# Mutational analysis of a minibinder against a probable phosphoglycerate mutase

The target is a probable phosphoglycerate mutase from Alphaproteobacteria.

Target sequence: MILPHIPFVLIRHGQTDANRDNLIAGRTEAQLTEEGRRAAAAMANNSYGQPVMVFTSPQQRARETALLAFPDQTAVVVKDLRERDWGVHEGRPVSELPPRFSTPEGGEAWETLLQRMGSAICECMDLAGSRLPVIVAHSGTVRAARALTGQDATGPSAPNTTPLLYTPASGTWREQPLLAEGMMK

Starting binder sequence: MRKRRSSATIDKDIDRSTATGIALDLDTGKVWNLEDENISVAIDLDDRTFYLLDRATGDTLEVTV

Predicted starting complex, target first:
Amino acid sequence: MILPHIPFVLIRHGQTDANRDNLIAGRTEAQLTEEGRRAAAAMANNSYGQPVMVFTSPQQRARETALLAFPDQTAVVVKDLRERDWGVHEGRPVSELPPRFSTPEGGEAWETLLQRMGSAICECMDLAGSRLPVIVAHSGTVRAARALTGQDATGPSAPNTTPLLYTPASGTWREQPLLAEGMMK
Amino acid sequence: MRKRRSSATIDKDIDRSTATGIALDLDTGKVWNLEDENISVAIDLDDRTFYLLDRATGDTLEVTV
């Protein structure tokens, strides 16, 4: 799949109890910590320099992050933004994660994740029209976007609550954190 | 998170990224005015479900219409 050459922003949800405790949470719901809620609420002060439309994963941790971070917008749930299903590994320590490109037993193949994340991002682009799509989702979403934009999906996990701008360039893409002073008051 | 009983009249405008209207939590009697500056809204268009957060209190409500 090739993404349309339309800029978009990804935001990994706020810190959860599973993140704090180094536990795998894919399909399994996890609760934002007080730190996670505070960091998400602080994003309400961010400026994106243009009109945006906000989308969120259906999972509670992403929805709550979006609701805190974008108080003046109605966020739109897009179901295929949900985190990768890790199957039998759900709830286990992150140190036990199987190889990323293998299919976890009872879980989701990497190729399936790429296809549904690509389709979900395209849907966000279509619904946003001329606005910048801002997508609140998961570390797996960022990894899928890196793969789909020709970047290294095996790199470090994206930090929580840090907007990442994806911009098309001649024959490639650029990922960059949004650190402009108007973004971070 | 358990669903609460509710009654609602909600208008949405996807092009403007807004939702307006009122939801009533039938279990608590709380009235949720979506035009209240403290109320944040997310919508699942497929399920016609609204997710509400009252940022002043931390209260949440899930409403299917």

All structures and binding outcomes here are computed predictions, not laboratory measurements.

## The strand pairing along target T74 to V77

The first candidate is S17P+A56D. Binder S17, in strand 2, hydrogen-bonds to target Q73 and pairs backbones with target T74, while loop residue A56 has no stable contact. With S17P+A56D, the modelled complex seems just as tightly bound, and the starting design remains the current lead. P17 trades those bonds for contact with target V76, which binder I43 loses, and binder R16 approaches the like charge of target R131. D56 makes no lasting contact. The gains and losses may cancel.

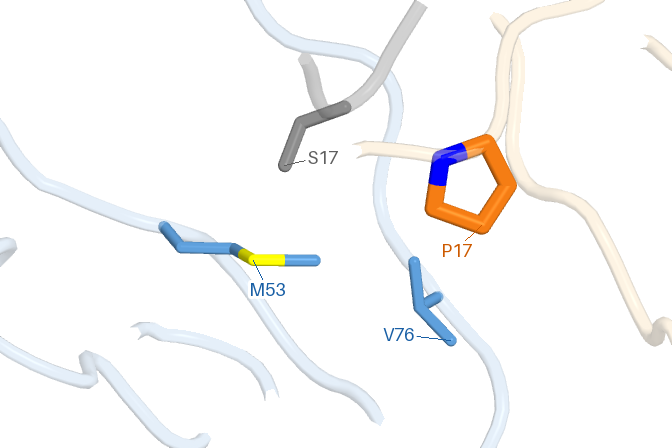
S17P near target M53 and V76, with the old binder overlaid on the new pose, the old side chain gray, the new one orange and target residues blue. Each close-up shows one of several predicted models, with close polar atoms joined by dashes; a bond that most other predictions lack is treated as absent in the text.

In I43V+F50Y, binder I43 of strand 5 originally rests against target T74 and V76 and pairs backbones with target A75 and V77. F50, in strand 6, does not engage the target. Predicted binding by this variant surpasses that of the starting design, making it the current lead. V43 retains everything but the V76 contact, and Y50 remains unengaged. A smaller side chain may let the strands settle together, but the contacts show no gain and neither mutation is isolated.

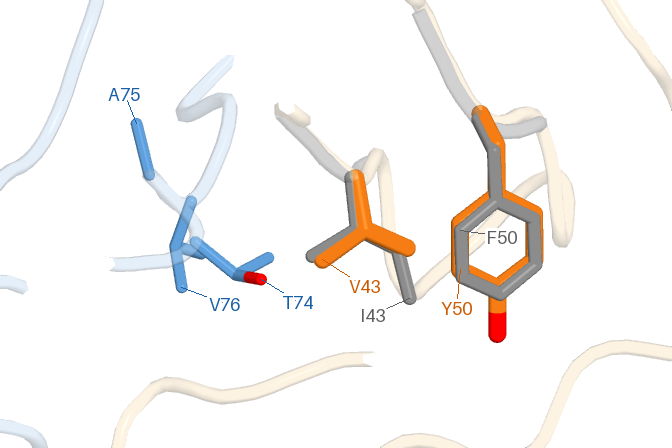
I43V+F50Y with target T74, A75 and V76.

The next candidate, T18V+L53F, alters binder T18, which grazes target T74 from strand 2, and binder L53, which lies against helical target residues L67 and L68 from strand 6. Where these mutations are made, predicted affinity drops sharply, and both are discarded. The new residues keep the same partners, and binder V43 gains target V76, so the contacts do not explain the loss.

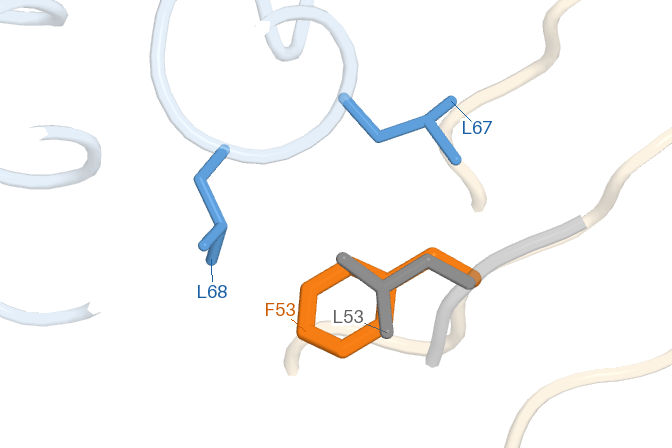
L53F with target L67 and L68.

S17G+V43I removes the serine side chain and restores the original isoleucine. In the current lead, binder S17 hydrogen-bonds to target Q73, T74 and R131, while V43 touches target T74 and pairs with target A75 and V77. Introduced into this binder, the pair is a major predicted setback and is not kept. G17 only brushes target R63 and V77, I43 retains just its backbone bonding to V77, and binder L45 loses target V76. The strand pairing appears to have slipped.

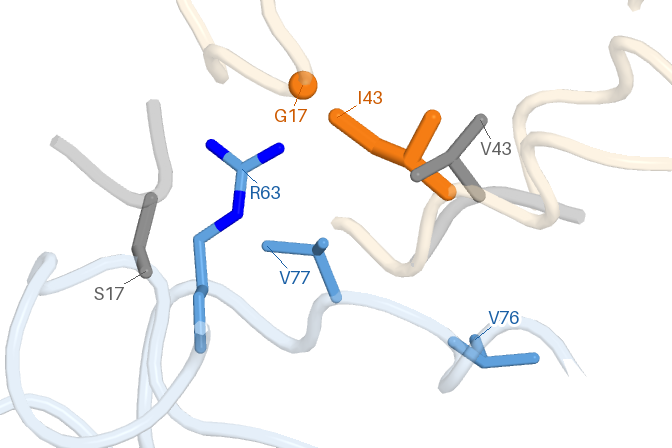
S17G+V43I near target R63, V76 and V77, with the old binder overlaid on the new pose.

## The flanks at target K79, L67 and Q73

D44I replaces a binder aspartate in strand 5 that contacts target V77 and forms a salt bridge with target K79. D44I on the target is a probable severe impairment to modelled binding, so D44 stays. The variant cannot be placed reliably. Isoleucine cannot complement the lysine's charge, which suggests that the salt bridge helps anchor this end of the strand.

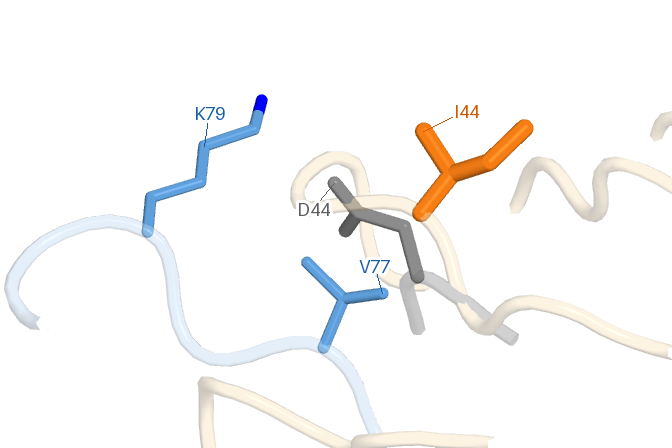
D44I near target V77 and K79, with the variant overlaid on the earlier design's pose.

In S40A+L52H, binder S40 of strand 5 initially sits against target L67 and hydrogen-bonds to its backbone, whereas L52 of strand 6 has no persistent contact. With these mutations, the modelled complex seems far more loosely bound, and the current lead stands. No dependable binding geometry emerges. Losing the serine hydroxyl may be responsible, although histidine could also disturb the binder's own fold.

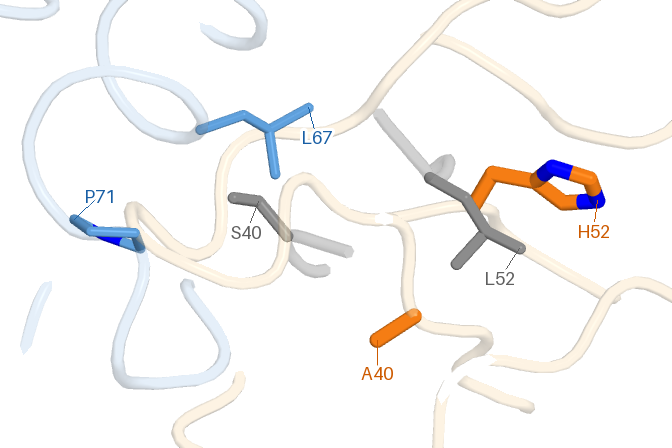
S40A+L52H near target L67 and P71, with the variant overlaid on the earlier design's pose.

I39L exchanges one isomer for another at a binder position in strand 5 that only skims target P71. Predicted binding by the I39L variant trails far behind that of the current lead, and I39 is retained. The variant's placement is uncertain. So marginal a contact does not explain this; isoleucine's branching close to the backbone, which favors strands, may support the binder's shape.

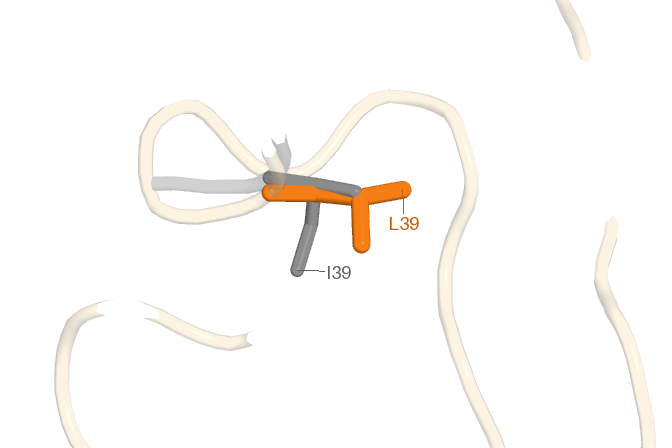
I39L, with no target residue near enough to be drawn.

S17Y puts an aromatic ring where binder S17 fits against target Q73 and hydrogen-bonds to target Q73, T74 and R131. Where S17Y is made, predicted affinity falls steeply, and the mutation is dropped. The model finds no convincing arrangement for the complex. Tyrosine is probably too large for the space beside these target residues.

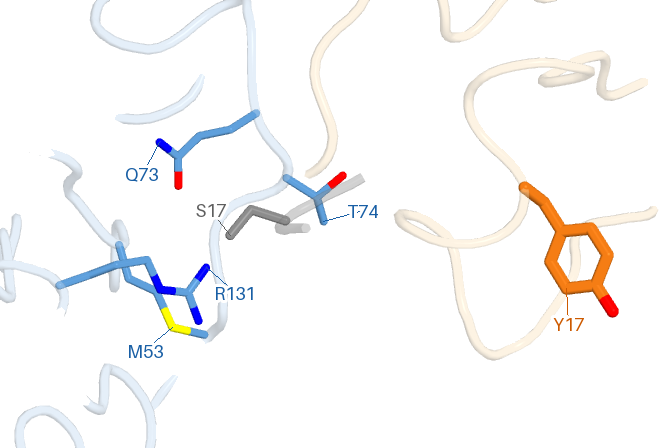
S17Y near target M53, Q73, T74 and R131, with the variant overlaid on the earlier design's pose.

D44S+L53F changes both the binder aspartate that meets target V77 and K79 and the leucine that covers target L67 and L68. Introduced together, these mutations are a large setback for predicted binding, and neither is adopted. The binding mode is again unresolved. Serine, like isoleucine, gives up the salt bridge, but L53F also appeared in an earlier weakened candidate, so either could contribute.

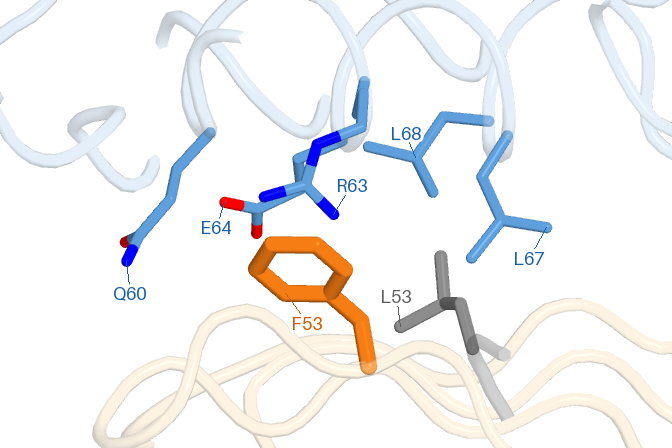
L53F with target Q60, R63, E64, L67 and L68.

## The surface around target T74 and V76

K12F replaces a binder lysine in strand 1 that has no consistent target contact. K12F on the target is a probable improvement in computed binding, and this candidate becomes the current lead. F12 lies against target T74 and V76, while binder A19 gains side-chain contact with T74 and binder V43 with V76. The ring likely covers nonpolar surface that the flexible, charged lysine left exposed, consolidating its neighbors' packing.

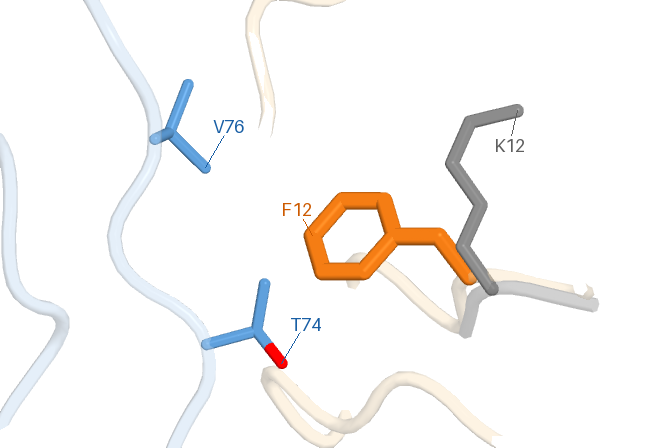
K12F with target T74 and V76.

The following candidate is S17T+V43I. Binder S17 now contacts target Q73 and hydrogen-bonds to target T74 and R131; V43 touches target T74 and V76 and pairs with target A75 and V77. With S17T+V43I, the modelled complex seems much more loosely bound, and the current lead is unchanged. T17 moves to target P58, and I43 holds only target V77. Both candidates that restore I43 show disrupted pairing, although both also change position 17.

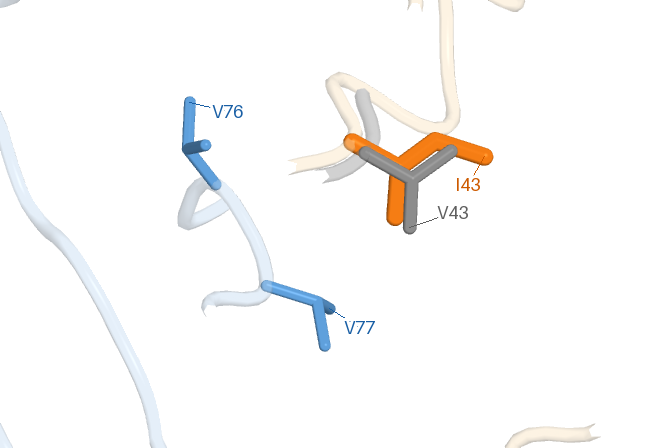
V43I near target V76 and V77, with the old binder overlaid on the new pose.

S17G alone removes the binder side chain lying beside target Q73 and R131, at a position whose backbone pairs with target T74. Predicted binding by the S17G variant resembles that of the current lead, which keeps S17. G17 preserves only the backbone pairing, so the serine side chain appears dispensable. This points toward V43I as the liability in S17G+V43I, although that candidate lacked F12.

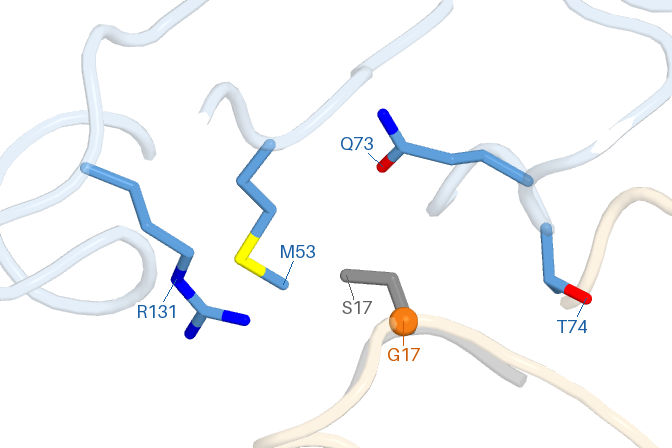
S17G with target M53, Q73, T74 and R131.

In F12N+R55K, the residues replaced are binder F12, which covers target T74 and V76, and binder R55, a loop residue against target P71. Where these mutations are made, predicted affinity declines markedly, and both are set aside. The binder shifts, N12 scarcely reaches T74, and binder A19 loses its packing there, while K55 still contacts P71. Loss of the nonpolar ring is the likelier cause, though it is not isolated.

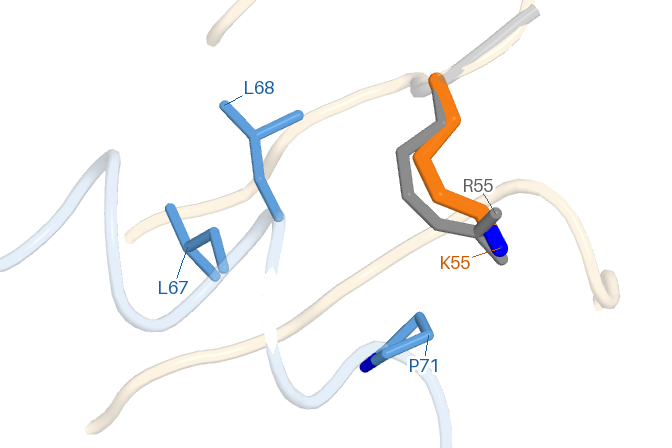
R55K with target L67, L68 and P71.

A19S+N38S introduces serine at two positions. Binder A19, in strand 2, touches target T74 and hydrogen-bonds to it through the backbone; loop residue N38 has no regular partner on the target. Introduced into this binder, the pair is a predicted improvement and is carried into the current lead. S19 keeps the backbone bond and adds a side-chain hydrogen bond to T74, while S38 stays unengaged. A small hydroxyl plausibly suits the threonine, but a contribution from N38S cannot be excluded.

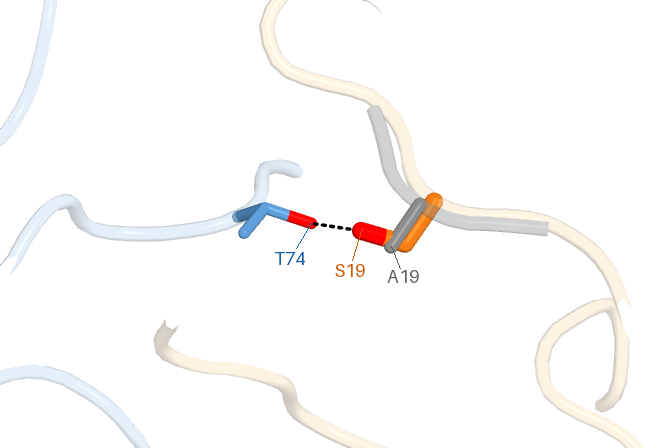
A19S with target T74.

## The central strands and the edge at target R131

V41Q+Y51A alters binder V41 in strand 5, which contacts target T74 and pairs with target A75, and binder Y51 in strand 6, which rests on target R63 and V77. The combination is a probable severe impairment to modelled binding and is not retained. The complex has no well-defined geometry. Glutamine makes a nonpolar contact polar and alanine removes a broad ring, so either could undermine the interface.

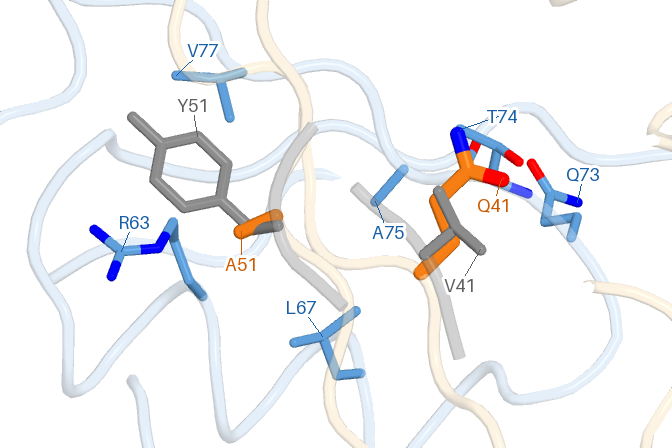
V41Q+Y51A near target R63, L67, T74, A75 and V77, with the variant overlaid on the earlier design's pose.

I14L+D46Q changes two binder loop residues. I14 touches target M53 and hydrogen-bonds through its backbone to target R131, while D46 lies at the fringe of target K79. With I14L+D46Q, the modelled complex seems about as tightly bound, and the current lead is kept. L14 retains the backbone bond but loses M53, Q46 remains marginal, and binder L45 loses target V76. These peripheral side-chain contacts appear to contribute little.

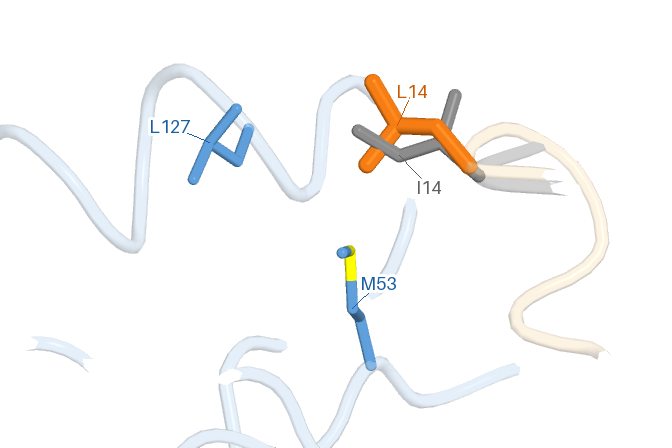
I14L with target M53 and L127.

F12Y+S19Q enlarges binder F12, which lies on target T74 and V76, and binder S19, which hydrogen-bonds to T74. Predicted binding by this variant falls well short of the current lead's, so F12 and S19 remain. Y12 has no stable contact and Q19 only grazes T74. Binder A42 gains target L67, but binder I14 loses target M53, and both I14 and D15 lose target R131. Added bulk at either position may push this edge away.

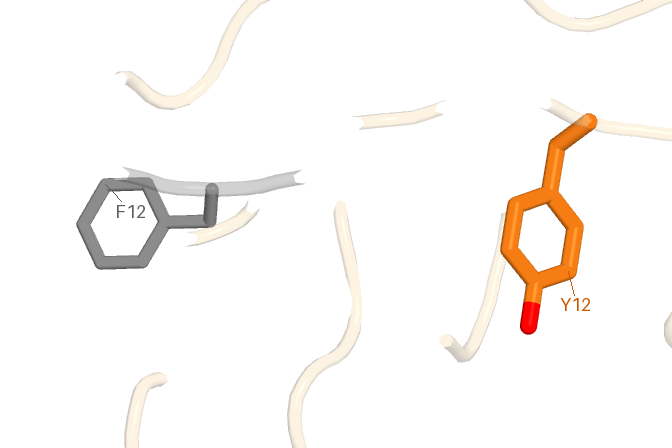
F12Y, with the old binder overlaid on the new pose and no target residue near enough to be drawn.

S17H places an imidazole ring where binder S17 meets target Q73, pairs with target T74 and hydrogen-bonds to target R131. Where S17H is made, predicted affinity slips, and the mutation is not adopted. H17 keeps the pairing and contacts target M53, Q73 and R131, but its hydrogen bond to R131 is gone, and binder I14 loses both M53 and R131. Since glycine is tolerated, crowding of the neighboring loop is the likelier reason.

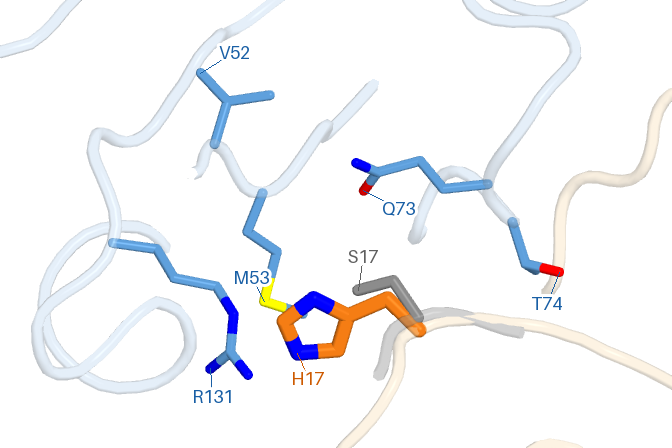
S17H with target V52, M53, Q73, T74 and R131.

## The resulting interface

The best design overall carries K12F+A19S+N38S+I43V+F50Y. It is predicted to bind far better than the starting design, with a confidently modelled interface.

Final binder sequence: MRKRRSSATIDFDIDRSTSTGIALDLDTGKVWNLEDESISVAVDLDDRTYYLLDRATGDTLEVTV

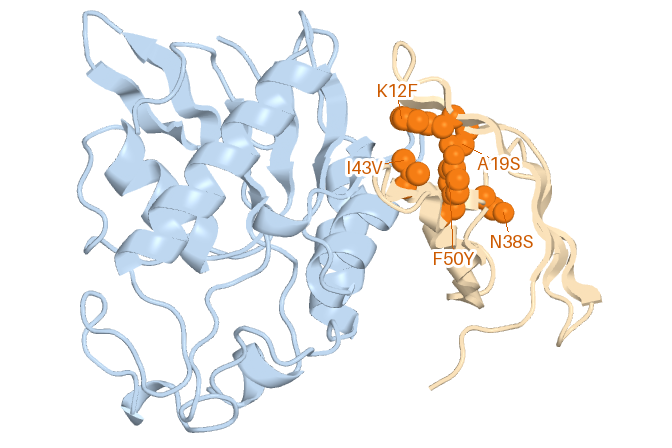
The whole final complex, with the target pale blue, the binder pale orange and side chains that differ from the start as orange spheres.

The predictions favor a binder that pairs its strands with target T74 to V77, through binder positions 17, 41 and 43. They favor nonpolar cover over target T74 and V76, supplied by F12 and V43 alongside V41, and a small residue at binder position 19, where serine hydrogen-bonds to T74. Position 17 accepts serine or glycine, and proline in one combination, leaving room for the backbone of binder I14 and D15 to reach target R131.

On the flanks, the predictions favor an acidic residue at binder position 44 opposite target K79, and retention of the strand residue I39. Binder S40, Y51 and L53 supply a hydroxyl, a ring and an aliphatic side chain against target R63, L67 and L68, although each was changed only in combination.

The clearest things to avoid are rings at binder position 17, loss of the charge at 44 and leucine at 39. On the less direct evidence of paired mutations, the predictions also disfavor polar groups at 12 or 41, a long side chain at 19, isoleucine at 43 and phenylalanine at 53.